Q: The target is a bacterial DUF3892 domain-containing protein: MAVRIICINKSEGYHENPHEAVSYYGWENEMTKERGRTDRVTMVKFMKEGGSAYVTDRFEKKVYCQVKKSSRGTEFLQTTSDGRLTNNLLELLECR

The starting nanobody, numbered sequentially, is: QVQLVESGGGLVQAGGSLRLSCAASGSLYIIVRMGWYRQAPGKQRELVATINSRGSINYADSVKGRFTISRDNAKNTVYLQMNSLKPEDTAVYYCRHLVLRPSGLASYWGQGTQVTVSS

In silico complex, binder last:
């Protein structure tokens, strides 16, 4: 049971780590297509409790997220592919 | 709303087995973790077993090797196979789902099913 991340919202201002700018993750239930938007702190908790989140690339492949922590201690979601960190979340459109 | 319905409880002799089921129905949100808890009269509710959406399982020490948690994702159902039952396992057994809703994380509980193990 996973969510597909479909959009993000970014806070304004300077952020040393661009992932710290994400304030909300917009998601879709992959089975029911119901949608929600959840703040970063709550989404991190969702992941730590065993939740699963991914982004779909243009080839319809799932790129899964992990929880990562910046040097300043802020936790966020970041995609991984083939064991490497990627920035697919940052390329998403703003949630309406 | 998510509604959880437990079944499979009952009276059984020590050494016997029971299989509990917990079926989820209603508006299906993202289920993060499913689990079984139990509460004996006059005692606090305690964790028995959990399984999360990644398949990671955790058991209370008192049930390891005797109880098995499993799930059927197609049916949105979680099971607890209870073998080698002891009188100390007598309790009301509750199903719990931790769920991501649009408004955030929430827990849902079933009404409970009684398990009574006679000596």
């Amino acid at each position: 049971m996973a969510v597909r991340i479909i959009c993000i919202n970014k806070s304004e201002g300077y952020h040393e780590n661009p992932h710290e700018a994400v304030s909300y993750y917009g998601w879709e239930n992959e089975m029911t297509k119901e949608r929600g938007r959840t703040d970063r702190v709550t989404m991190v908790k969702f992941m730590k409790e065993g939740g699963s989140a991914y982004v779909t690339d243009r080839f319809e492949k799932k790129v899964y997220c992990q929880v990562k922590k910046s040097s300043r201690g802020t936790e966020f979601l970041q995609t991984t592919s083939d064991g490497r960190l990627t920035n697919n979340l940052l390329e998403l459109l703003e949630c309406r | 709303q998510v509604q959880l319905v437990e079944s499979g409880g009952g009276l059984v002799q020590a050494g016997g087995s029971l299989r509990l089921s917990c079926a989820a129905s209603g508006s299906l949100y993202i289920i993060v973790r499913m689990g079984w808890y139990r509460q004996a009269p006059g005692k606090q509710r305690e964790l028995v077993a959990t399984i999360n959406s990644r398949g990671s399982i955790n058991y209370a020490d008192s049930v390891k090797g005797r109880f098995t948690i499993s799930r059927d994702n197609a049916k949105n159902t979680v099971y607890l196979q209870m073998n080698s039952l002891k009188p100390e396992d007598t309790a009301v057994y509750y199903c719990r789902h931790l769920v991501l809703r649009p408004s955030g994380l929430a827990s849902y509980w079933g009404q409970g099913t009684q398990v009574t193990v006679s000596s």

A: All structures and binding outcomes here are computed predictions, not experimental measurements.

Q: What does Arg54→Thr do in the nanobody's CDR2?

A: The modelled interface deteriorates. Arginine lies against target Gly50 and hydrogen-bonds to the backbone of target Gly51. Threonine, probably too short to do the same, only grazes Gly50. Arg54 stays.

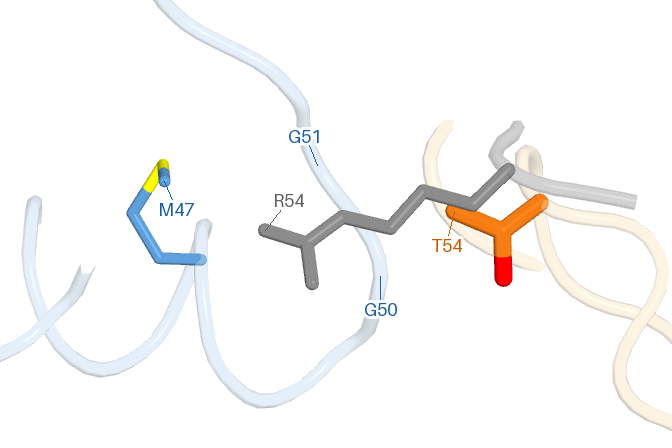
Arg54→Thr beside target Gly50 and Gly51, with the old side chain gray, the new one orange and target residues blue. The close-ups each come from a single predicted structure, whose polar contacts are dashed; some don't hold up in repeat predictions, and the text doesn't count them.

Q: What about Asn52→Asp + Ser53→Ala in CDR2, together with Gly104→Ser in CDR3?

A: This mutant comes out far ahead in the prediction and becomes the best design so far. Asp52 still rests against target Gly50, and Ala53 replaces serine's hydrogen bond to Gly50 with one between backbones. Position 104 remains peripheral. Elsewhere, binder Ile30 reaches target Trp27, and the backbone of binder Pro102 bonds to target Thr38. The loops may sit better, but no single mutation can be credited.

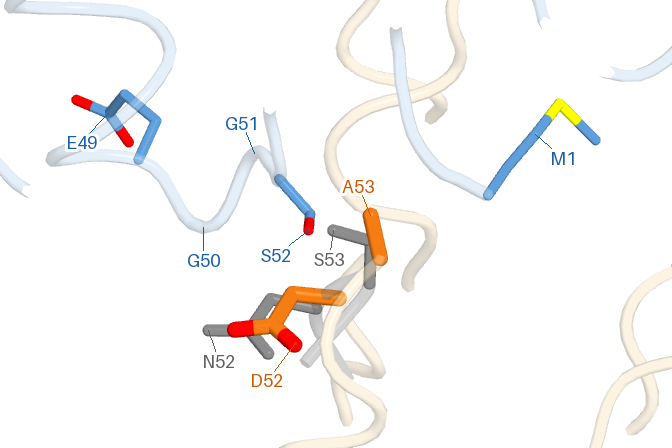
Asn52→Asp + Ser53→Ala near target Glu49, Gly50 and Gly51.

Q: And Ala53→Pro + Leu100→Tyr?

A: The modelled interaction gets much weaker, with no reliable placement of the nanobody. Proline lacks the backbone NH that Ala53 may offer target Gly50. Tyrosine brings bulk and a hydroxyl where CDR3's leucine fits against target Trp27, Met43 and Phe46. Either could be responsible.

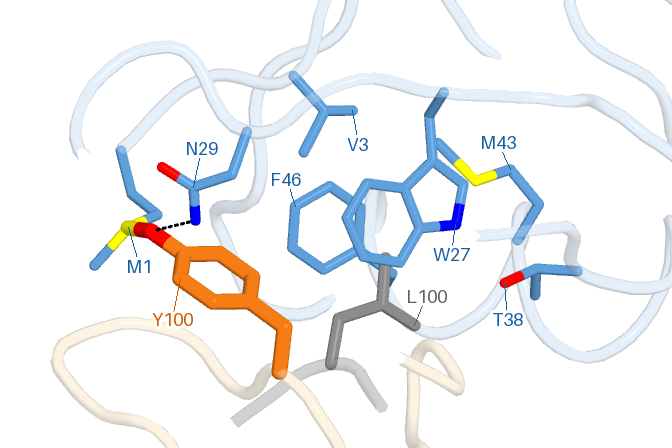
Leu100→Tyr among target Trp27, Met43 and Phe46.

Q: How does Arg33→Gln + Leu100→Phe + Ser103→Asp fare?

A: It falls far behind in the prediction. Arg33 in CDR1 forms a salt bridge with target Glu49 and bonds to its backbone, whereas neutral glutamine hardly reaches it. Phe100 trades target Met43 for Thr38, and position 103 stays marginal. The lost charge pair is a plausible cause, though not an isolated one.

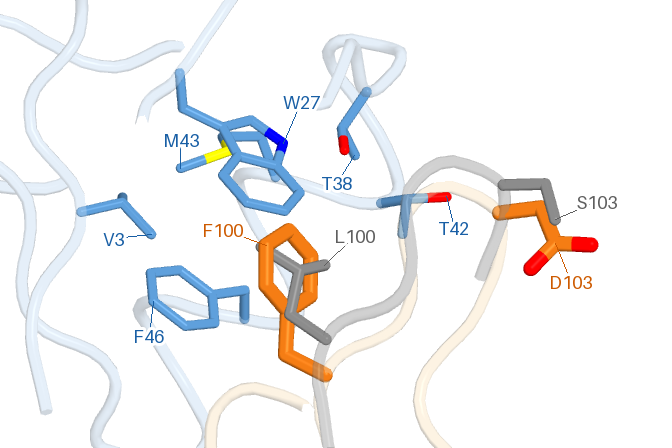
Leu100→Phe + Ser103→Asp near target Trp27, Thr42, Met43 and Phe46.

Q: What happens with Arg33→Lys + Val99→Ile?

A: The modelled interface improves, and both mutations are carried forward. Lysine keeps the positive charge and the salt bridge to target Glu49, while CDR3 position 99 makes no lasting target contact with either side chain. Binder Arg54 and Pro102 gain hydrogen bonds to the backbones of target Gly50 and Arg37, respectively, so the benefit may be indirect.

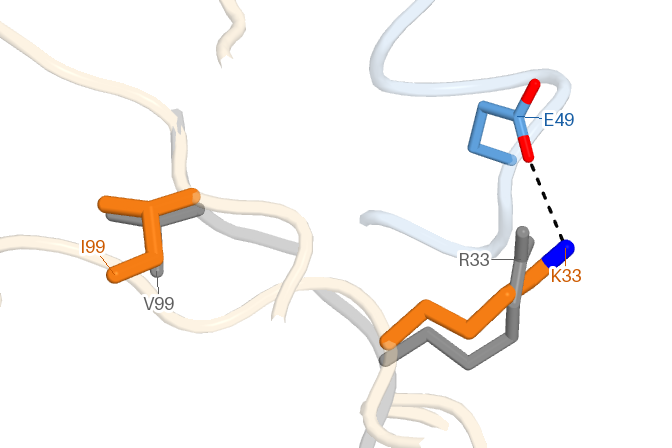
Arg33→Lys + Val99→Ile, with target Glu49.

Q: What is the effect of Ile30→Phe in CDR1?

A: It is predicted to be helpful, giving a new best design so far. Isoleucine touches target Val3, Trp27, Asn29 and Phe46. Phenylalanine keeps these and extends to target Met1 and Ala2, so the ring seems to cover this mostly hydrophobic patch more fully. Binder Ala53 now makes its backbone bond with target Met1, although the bonds just gained by Arg54 and Pro102 disappear.

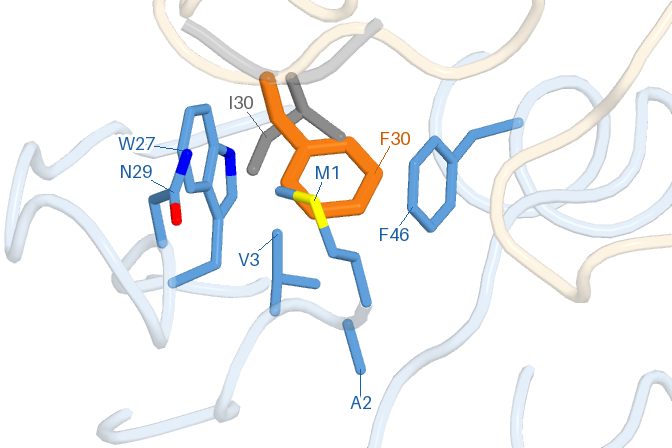
Ile30→Phe against target Met1, Ala2, Val3, Trp27, Asn29 and Phe46.

Q: How about Phe30→Leu + Ala53→Gly?

A: The pair is predicted to be very harmful. Leucine loses the ring's contacts with target Trp27 and Asn29, and Gly53 loses the backbone bond to target Met1. Reduced coverage and a more flexible CDR2 could both contribute.

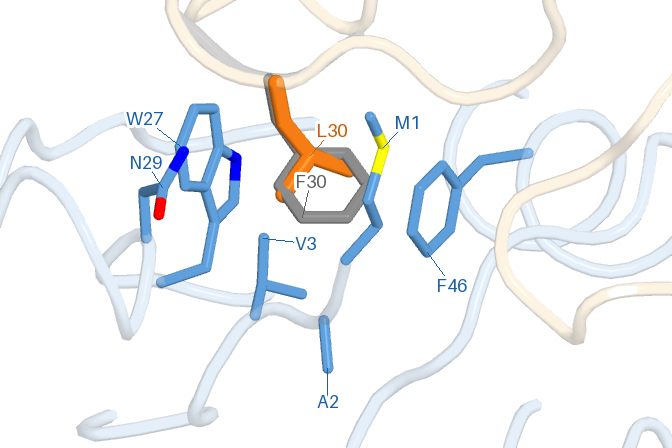
Phe30→Leu near target Val3, Trp27, Asn29 and Phe46.

Q: Where does Lys33→His + Ala53→Tyr + Pro102→Gln land?

A: Far behind the best design so far in the prediction. Histidine, usually uncharged, offers target Glu49 a hydrogen bond instead of a salt bridge. Tyr53 reaches target Gly51 and Ser52, but binder Asp52 and Arg54 leave target Gly50. Gln102 adds a backbone bond to target Arg37. The new contacts apparently cannot make up for the losses.

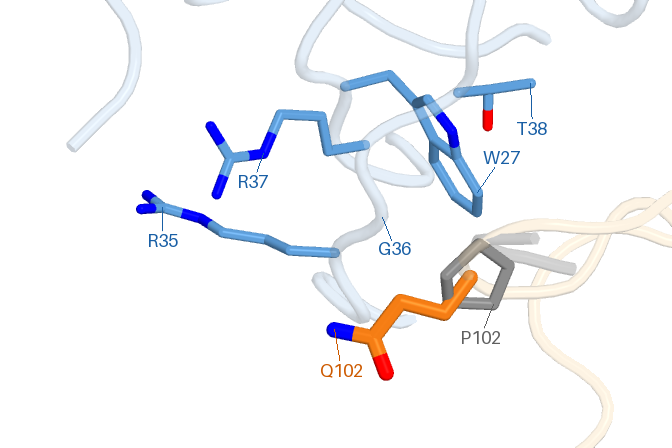
Pro102→Gln beside target Gly36, Arg37 and Thr38.

Q: What comes of Val32→Arg + Leu98→Lys + Pro102→His?

A: The modelled interface deteriorates sharply, and the nanobody's position becomes uncertain. Binder Val32 normally sits against target Phe46 and Glu49, Leu98 against Glu49, and Pro102 against Gly36. Positive charges near a glutamate sound attractive, but long side chains may not fit where compact, nonpolar ones did.

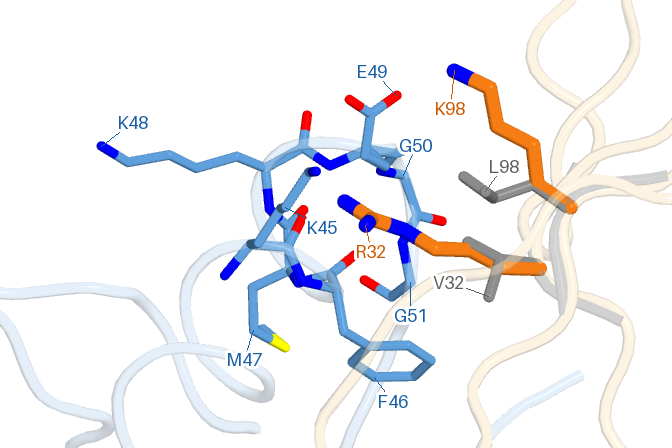
Val32→Arg + Leu98→Lys laid onto the earlier design's pose, near target Phe46 and Glu49.

Q: Does Ile57→Leu in CDR2 matter?

A: It is predicted to be harmless, with no clear gain, so Ile57 stays. Neither side chain keeps in contact with the target.

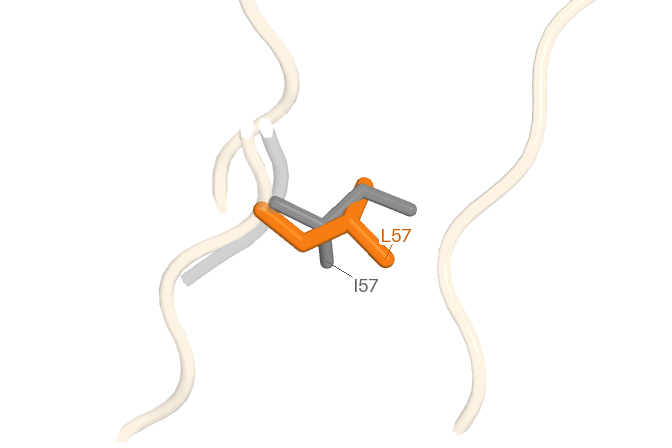
Ile57→Leu, with no target residue close enough to draw.

Q: And Asp52→Asn + Leu100→Trp?

A: The modelled interaction weakens greatly. Asn52 still meets target Gly50. Tryptophan keeps leucine's partners and adds target Val3 and Thr38, but binder Phe30 loses target Val3 and Asn29, and binder Tyr29 loses target Trp27. The large ring may be crowding CDR1 off their shared patch.

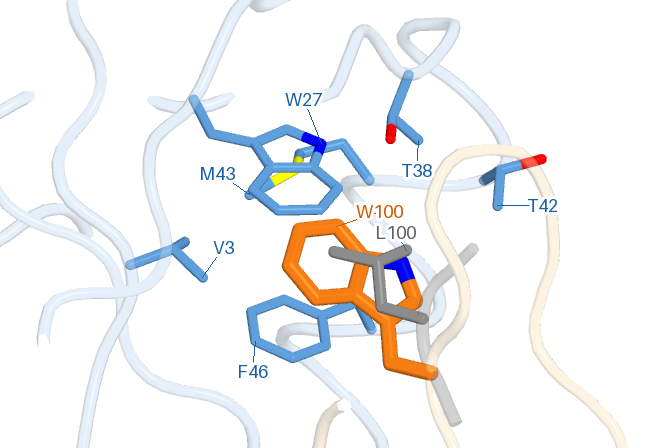
Leu100→Trp among target Val3, Trp27, Thr38, Met43 and Phe46.

Q: What does Leu100→Val do?

A: It comes out far behind in the prediction, leaving no trustworthy binding arrangement. Shorter and branched near the backbone, valine probably cannot fill the space against target Trp27, Met43 and Phe46. Since the mutants with aromatic residues here also fared poorly, leucine's size and shape seem to matter.

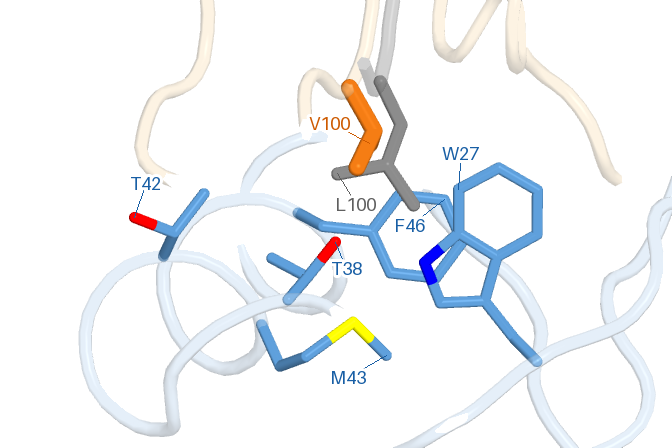
Leu100→Val near target Trp27, Met43 and Phe46.

Q: What about Leu28→Ser + Phe30→Met + Leu105→Tyr?

A: The combination is predicted to be highly harmful, and no dependable complex emerges. Binder Leu28 only skims target Glu34, but Phe30 covers a broad patch and CDR3's Leu105 leans on target Lys45. Losing the ring is a reasonable suspect, though the effects cannot be separated.

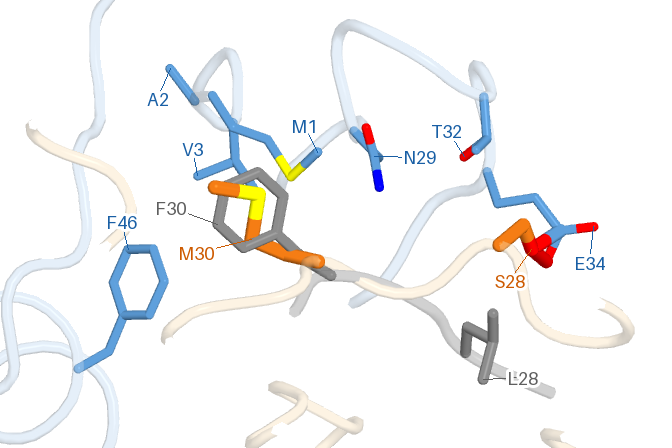
Leu28→Ser + Phe30→Met near target Val3, Glu34 and Phe46.

Q: How does Tyr29→Phe + Arg54→Leu turn out?

A: The modelled interface deteriorates severely. Binder Tyr29 touches target Trp27 and bonds through its backbone to target Asn29 and Glu34, while binder Arg54 holds target Gly50 and Gly51. Neither replacement stays engaged. Leucine cannot supply arginine's side-chain hydrogen bond, but the contacts don't explain why phenylalanine loses backbone bonds.

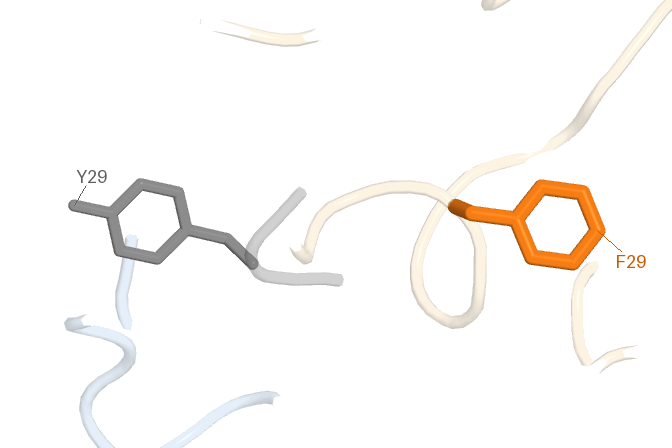
Tyr29→Phe, with the old binder laid onto the new pose and no target residue close enough to draw.

Q: And Val32→Lys + Asp52→Tyr?

A: The modelled interaction gets far weaker, with no settled position on the target. A long, charged residue again replaces the valine beside target Phe46 and Glu49, and a bulky ring replaces the aspartate against target Gly50. Either might obstruct a close approach.

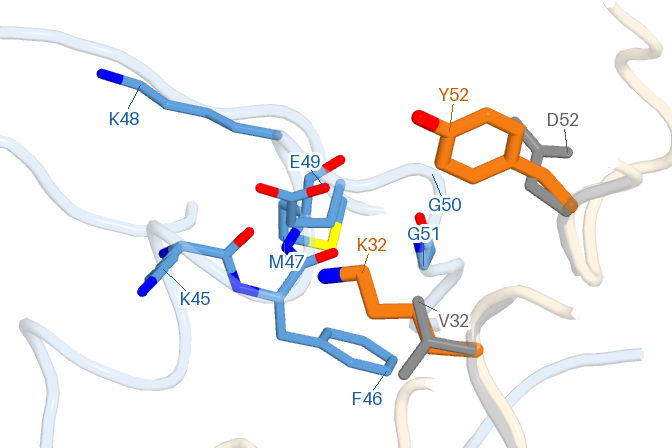
Val32→Lys + Asp52→Tyr laid onto the earlier design's pose, near target Phe46, Glu49 and Gly50.

Q: What follows from Phe30→Tyr + Asp52→Glu + Arg101→Asn?

A: This mutant ends up far behind in the prediction. Tyr30 bonds to the backbone of target Met1 but loses target Trp27 and Asn29, perhaps because its hydroxyl shifts the ring. Glu52 keeps target Gly50. In CDR3, Asn101 lacks the bond that arginine's backbone made to target Thr38, and binder Ala53 also loses its bond to Met1.

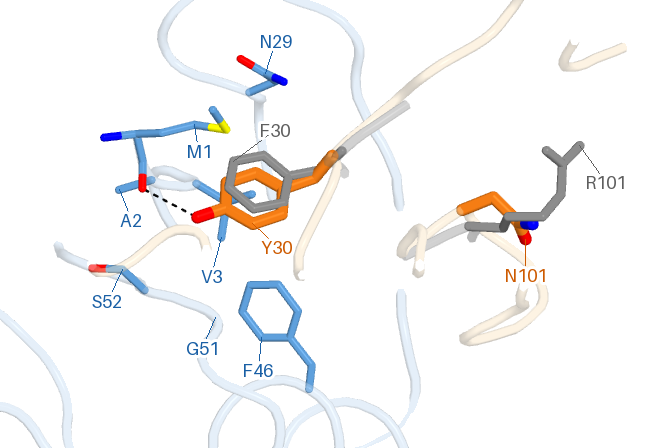
Phe30→Tyr + Arg101→Asn, with target Met1, Val3, Asn29 and Phe46.

Q: What does Asp52→Val change?

A: The prediction is essentially unchanged, so Asp52 stays. Valine rests against target Gly50 just as aspartate does, suggesting that a negative charge is not required here.

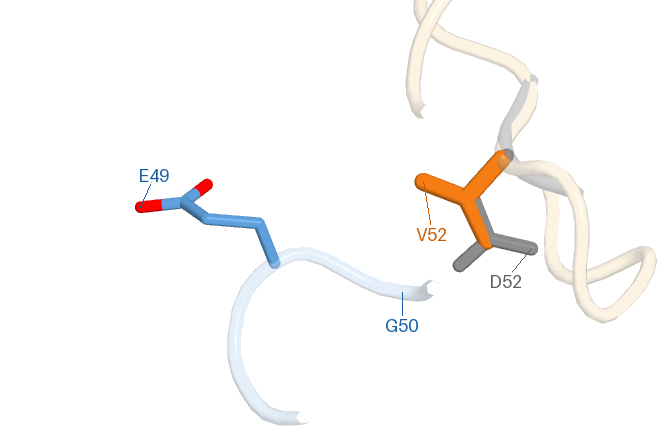
Asp52→Val beside target Glu49 and Gly50.

Q: Which design is best overall?

A: The one carrying Ile30→Phe + Arg33→Lys + Asn52→Asp + Ser53→Ala + Val99→Ile + Gly104→Ser. It comes out far ahead of the start in the prediction, with a confidently modelled interface.

Its sequence is: QVQLVESGGGLVQAGGSLRLSCAASGSLYFIVKMGWYRQAPGKQRELVATIDARGSINYADSVKGRFTISRDNAKNTVYLQMNSLKPEDTAVYYCRHLILRPSSLASYWGQGTQVTVSS

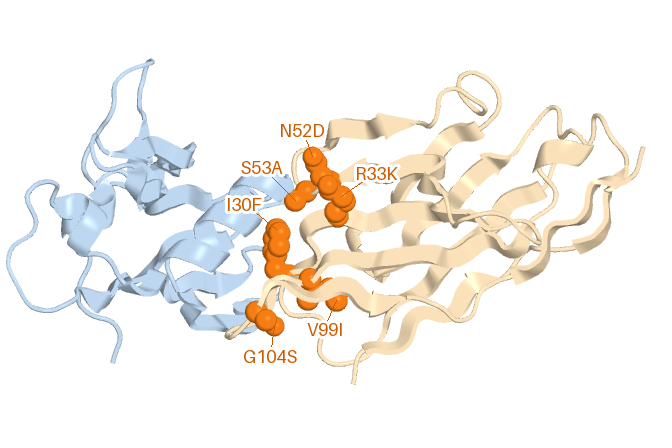
The whole final complex, target pale blue and binder pale orange, with side chains that differ from the start as orange spheres.

Q: What does this target want from a binder?

A: The predictions favor well-fitted hydrophobic cover around target Trp27 and Phe46: phenylalanine at binder position 30, reaching toward the target's N-terminus, and leucine at 100. They favor a positive charge at binder position 33 for target Glu49, with nonpolar Val32 and Leu98 nearby. Along target Gly50 and Gly51, they favor compact binder residues at 52 and 53 and a long hydrogen-bond donor, arginine, at 54. Binder Tyr29, Arg101 and Pro102 add backbone bonds that appear worth preserving.

The clearest things to avoid are valine at binder position 100 and threonine at 54, each predicted to be harmful alone. Aromatic rings at 100, long positive side chains at 32, and replacing Phe30 or the charge at 33 also look unfavorable, though that evidence comes from combined mutations.